The starting design was a 66-residue minibinder that lay against an HD domain-containing protein from Mucilaginibacter, mainly through its first two helices. Every structure and outcome here was computed, not measured.

Target sequence: MLSLIEQKAGEYIIELFSARLPKELCFHDKAHTLDVVKAVTLIGEQSRLAEENIKLLQIAAWFHDSGYTISYHDHEAESIIIAENFLQPLLCPQEYIVQICALIAATRAPQNPQNLAECVICDADLFHLAKPDYKRYEQRLRDEWAFYLHKTLSDKDWKLLNIDFLIEHRYFTTYGQTVLQELKLKNIKI

Starting design: QDDDDLLELFERILRFFRRRRRRHHHHGDDDEDFSYRVAQYYLMMSGFPPDESGEELIRTLLERLQ

Predicted complex (target, then binder):
């Protein structure tokens, strides 16, 4: 049941983003969502979560940024509405819908996850901080914020802003605190 | 810009910093600048421009952290 729902969620989100996701979202795009789906799978497996919980995480990851098709501000609230509207007609059990919506809500910044599954999606949502091509994602975020928030920082101030966030940020899972933390340190350039 | 949403974000950021118990470990010098930039990052992550209202909210937040 959950495997079929997850497959349908992926197909739905790919189609939705192709039709309605603004091109100016250079960071919060289809590729970011695909990366987060892969990351919750990896981190969930490394955290020894049961397959049921990994499927719930994958579904939540598919929907977690879908609200950007409606609004740049508070997209998580819109993402939850979109996820509910998709899941209810599929006769998804209500207790799973509640868990999926809680996982989407857990991606709100600042992150404050309340259980292991929420820790997994929080780490996955910021997986790019640990990637070798992190600077590409940093530049995409800079471009997106310039467009939507009308904010341009000098190169110096932009660098300081991101370095301080990387220093402040903490991964929550054991995999995050060990493997991802080491990779993130390579991106800080202290 | 919804003022209620900005206030909710303020409360989330304030609660976040209080839970961290000021564990900012720079050999550095200016913890206020660090906290300011981190708060600014969270403001922008939440889709709020760092305009005059957002900057004033960050300053108020930093005052309460002292």

The binder's first helix rested I13 and F16 on the target's P110, while R20 formed a salt bridge with target E168. Its second helix laid Y41, M44 and M45 over a hydrophobic patch formed by the target's W145, L149, L161 and F165. The loop after that helix reached target H73, L149 and K151. Each trial made several swaps in the current lead, initially this design, and was compared with it.

Trial 1, R37F/S46P, scored far below the starting design, and no reliable pose emerged. R37 had lain along the target's L160 and L161 and paired with D164. Phenylalanine cannot make that salt bridge, and proline may also have disturbed the second helix.

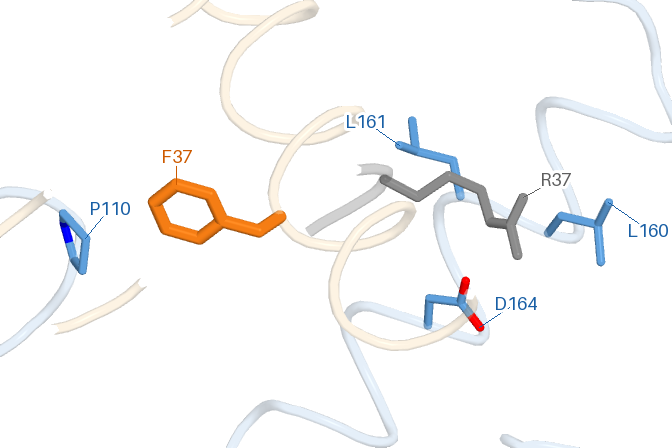
R37F overlaid on the earlier pose near target L160, L161 and D164, with the old side chain gray, the new one orange and target residues blue. These views use one predicted model apiece and draw its polar contacts as dashes; the text counts only contacts that most of the models share.

Trial 2, F16Y/Y42M, improved the modelled interface and became the current lead. Y16 kept the packing against target P110 and E168, and its hydroxyl added a hydrogen bond to E168. M42 held on to target P110 but gave up A109 and F165. Elsewhere, the binder's R12 gained contact with P110, and Y41 with target N162. The hydrogen bond is a plausible cause, though neither swap was tested alone.

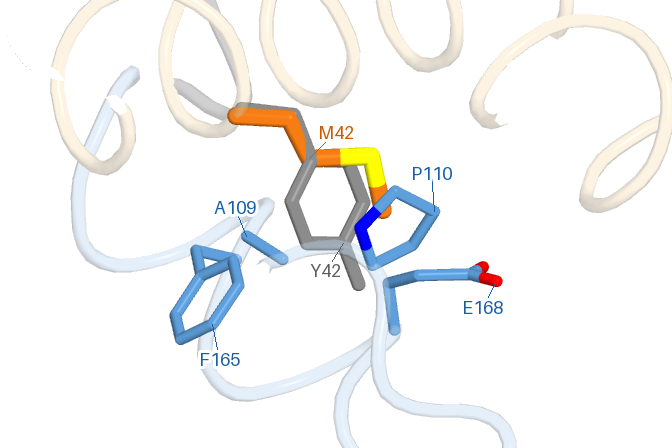
Y42M beside target A109, P110, F165 and E168.

With L9Y/Y41I in trial 3, predicted affinity was much lower and the binder's placement became uncertain. L9 had only grazed the target, but Y41 had spanned its W145, L161, N162 and F165. A short, branched isoleucine probably could not cover the same surface.

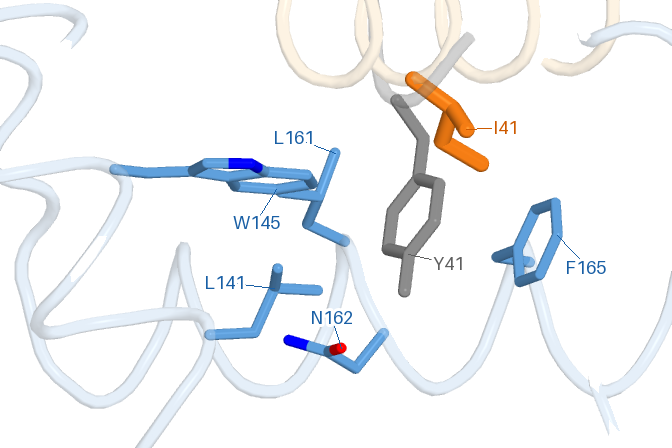
Y41I overlaid on the earlier pose among target W145, L161, N162 and F165.

Trial 4, M42K/F48L/P49S, was far less likely to bind, by the model, and had no dependable pose. Lysine brought a charge where methionine had met the target's nonpolar P110. The loop swaps also replaced the ring against target H73 and the proline against L149.

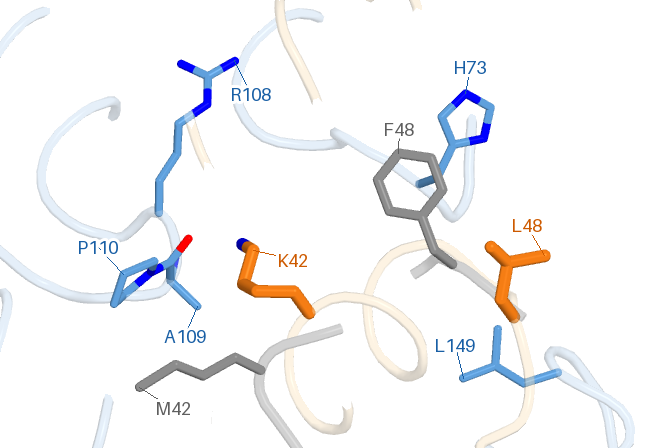
M42K and F48L overlaid on the earlier pose near target H73, P110 and L149.

In trial 5, D5V/Y41I/E55F, the modelled interface deteriorated sharply, leaving the pose unresolved. Valine removed a negative charge near target D74, which might have been welcome. However, the Y41 ring was gone again, and phenylalanine could not replace the salt bridge from E55 to target K151.

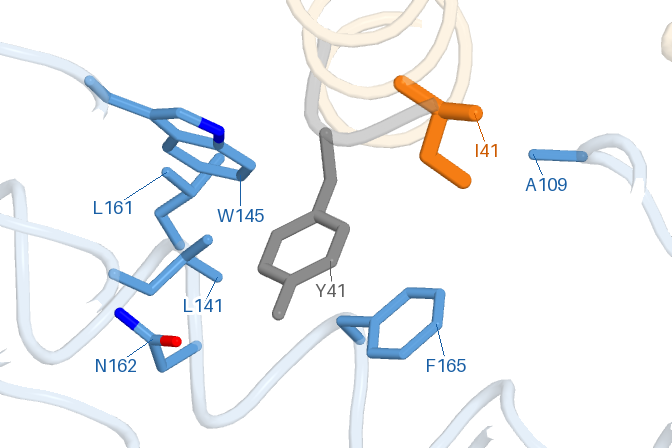
Y41I overlaid on the earlier pose beside target L141, W145, L161 and F165.

Trial 6, D2Q/F34W/E55T, scored far below the current lead. Q2 lost a hydrogen bond to target H73, and T55 lost the pairing with K151. Where F34 had nestled against the target's D164, I167 and E168, tryptophan only brushed the two acids. The binder's I13 also slipped off target P110, suggesting that the bulkier ring may have shifted the fit.

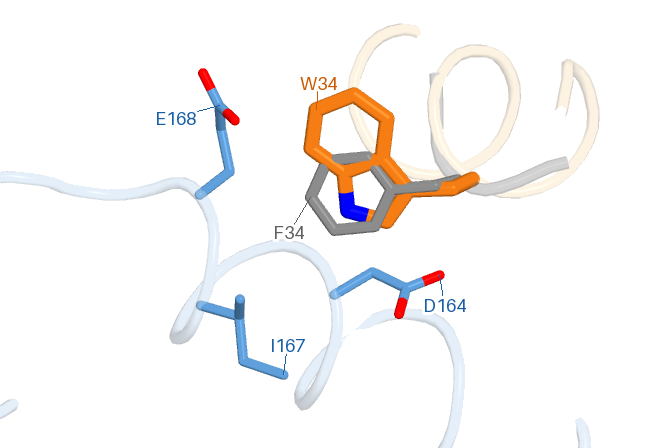
F34W beside target D164, I167 and E168.

F34S/P49A/S53E, in trial 7, left predicted affinity about the same, and the current lead stayed. Serine at 34 made only glancing contact with target D164, so the phenylalanine's packing seemed dispensable. A49 still touched target L149, although neighbouring P50 lost K151. Neither residue at 53 engaged the target steadily.

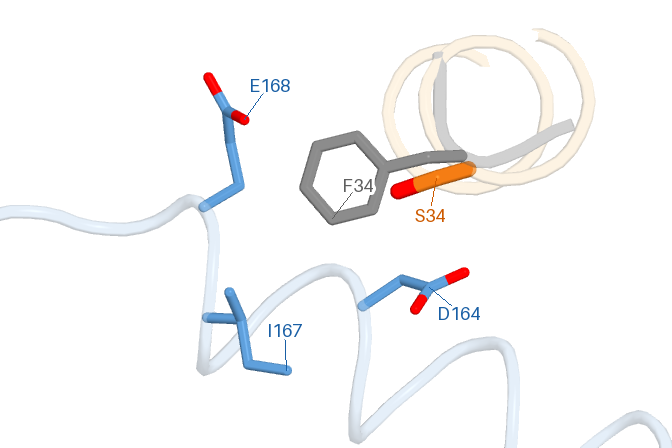
F34S near target D164, I167 and E168.

Trial 8, I13W/Y16H/R37Y, was expected to hurt binding badly, and the model could not place it with confidence. Tryptophan may have crowded target P110, and histidine may have fallen short of E168. Tyrosine at 37 had no positive charge to offer target D164.

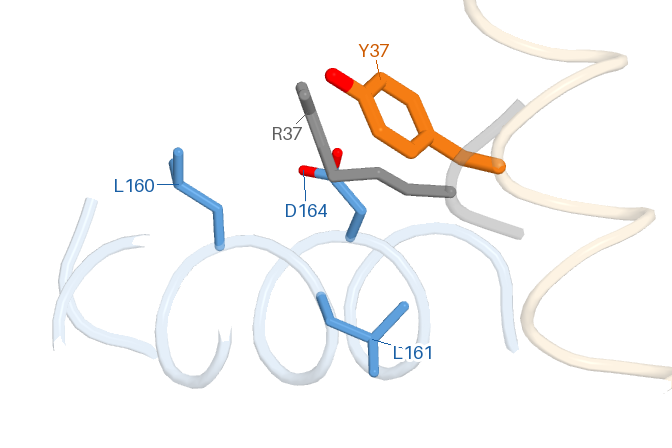
R37Y overlaid on the earlier pose beside target L160, L161 and D164.

For trial 9, D5E/R37Y/F48L, predicted affinity was far lower, again without a settled pose. Glutamate kept the like charge near target D74, and leucine removed the ring on H73. Losing the R37 salt bridge was a recurring suspect, though never an isolated one.

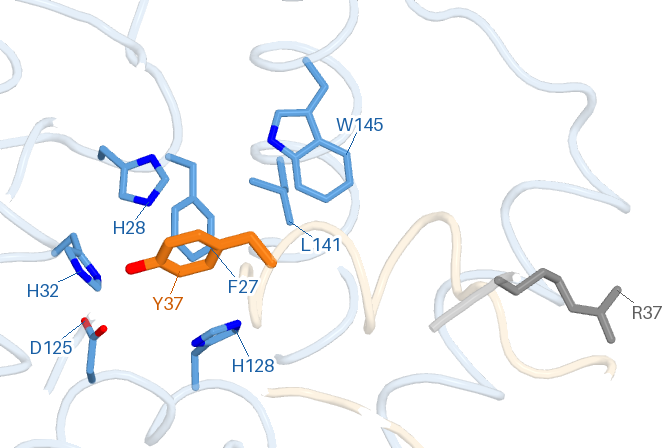
R37Y overlaid on the earlier pose, with target residues including H28, H128, L141 and W145.

Trial 10, Q40G/F48H/P50W, scored far below the current lead and yielded no trustworthy complex. Glycine removed the side chain that had leaned on target L161, and it tends to loosen helices. The loop became more polar at target H73 and much bulkier at K151.

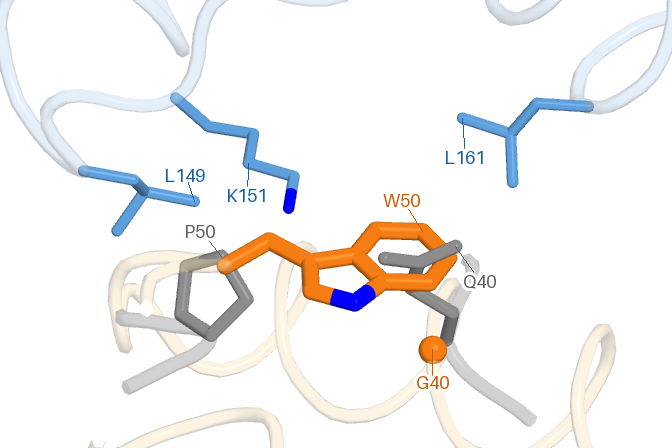
Q40G and P50W overlaid on the earlier pose near target L149, K151 and L161.

R20A/F48Y/P50E made trial 11 much less likely to bind, by the model, with its position left in doubt. Alanine could not keep the salt bridge to target E168. Tyrosine preserved a ring for target H73, and glutamate might have paired with K151, but evidently neither was enough.

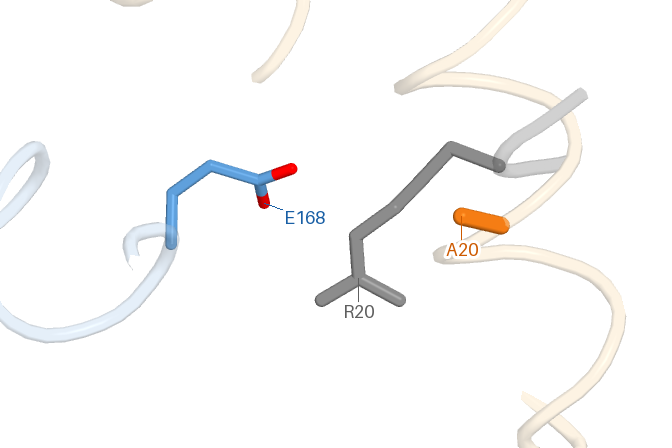
R20A overlaid on the earlier pose beside target E168.

The swaps in trial 12, M44S/P50W, were expected to hurt greatly, and no convincing pose was found. M44 had reached across the target's W145, L149, K151 and L161. A small polar serine would probably leave that patch uncovered, while tryptophan may have reshaped the loop.

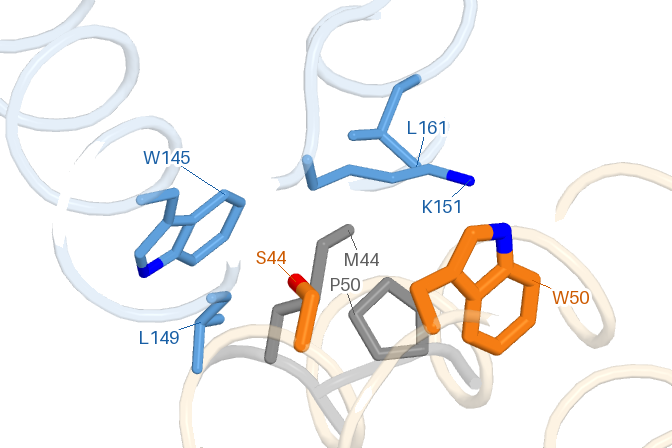
M44S and P50W overlaid on the earlier pose near target W145, L149, K151 and L161.

Under R37K/Y41M, in trial 13, the modelled interface deteriorated severely and the pose was unreliable. Lysine kept the charge for target D164 but lacked arginine's flat, branched tip. Methionine stayed hydrophobic but offered no ring to target W145 and F165. Shape may therefore have mattered at one or both sites.

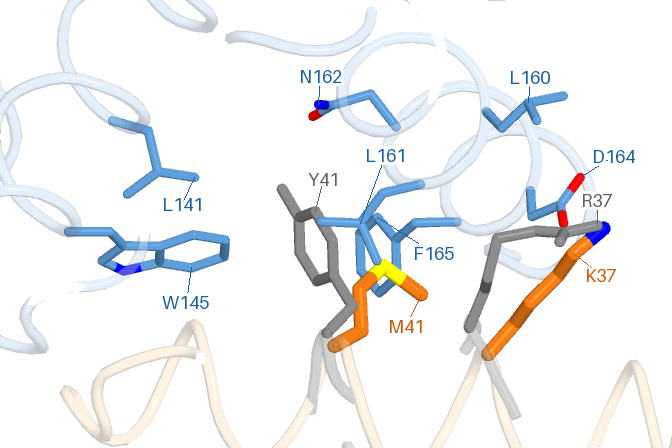
Y41M and R37K overlaid on the earlier pose among target W145, L161, D164 and F165.

Trial 14, R12M/G47M/P49M, had much lower predicted affinity and no clear binding position. Methionine at 12 removed a like charge near target R108, but also the group that could hydrogen bond to the backbone of A109. Replacing both glycine and proline may have changed the loop's turn.

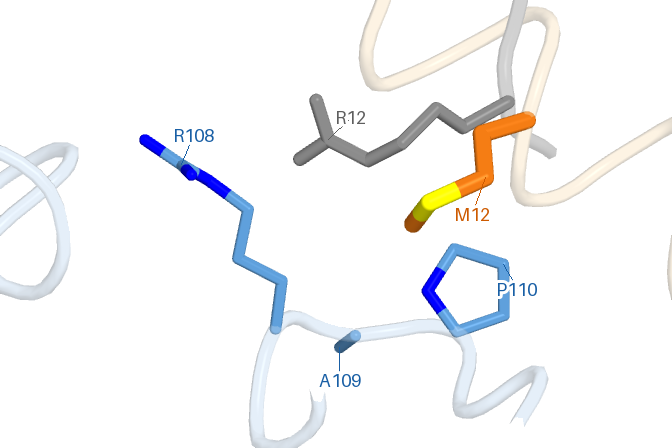
R12M overlaid on the earlier pose beside target R108, A109 and P110.

Trial 15, L9K/S46K/P50V, scored far below the current lead, its pose uncertain. L9 and S46 had both skimmed target A109, and P50 had met K151. Those light contacts explain little, though the lysines may have been awkward to accommodate near the target's R108.

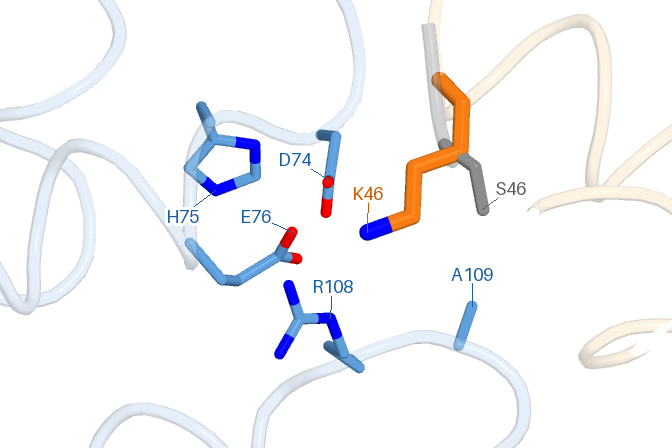
S46K overlaid on the earlier pose near target D74, R108 and A109.

In trial 16, I13L/R23E/D31S, the modelled interface improved, and the variant became the current lead. Leucine packed on target P110 as isoleucine had, while positions 23 and 31 had no steady target contact before or after. The binder's R20 traded packing on target E168 for a hydrogen bond to its backbone, moving near the like-charged R170, and M44 lost target L161. These mixed changes do not clearly explain the gain.

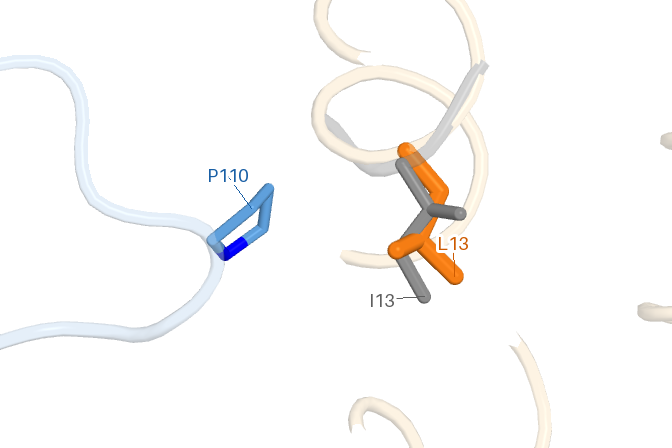
I13L beside target P110.

That variant was the best overall. Carrying F16Y/Y42M and I13L/R23E/D31S, it scored far above the start and had a confidently predicted interface.

Final design: QDDDDLLELFERLLRYFRRRRREHHHHGDDSEDFSYRVAQYMLMMSGFPPDESGEELIRTLLERLQ

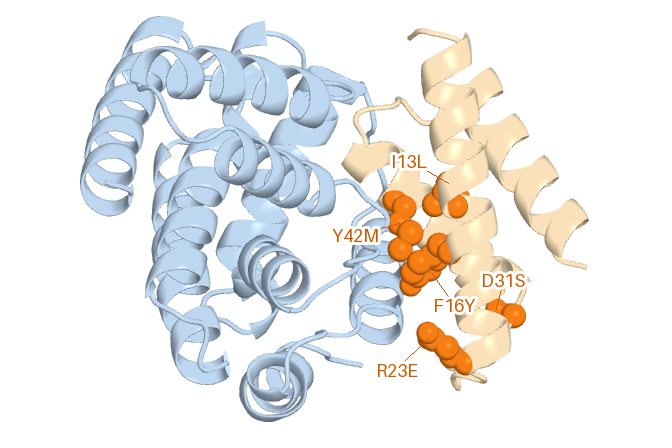
The final complex, with the target pale blue, the binder pale orange and side chains that differ from the start as orange spheres.

For this target, the predictions favor hydrophobic cover over W145, L149, L161 and F165, supplied by an aromatic at binder position 41 and methionines at 44 and 45. They favor moderate nonpolar side chains at 13 and 42 against target P110, with a tyrosine at 16 that also reaches E168. Arginines at 37 and 20 suit the target's acidic D164 and E168, and another at 12 meets the backbone of A109.

Binder positions 34 and 49 appeared to tolerate small residues. The predictions argue against removing those arginines, shrinking 41 or 44, putting lysine at 9, 42 or 46, placing tryptophan at 13, 34 or 50, or replacing F48. Because every swap came with others, these preferences remain inferences from combinations.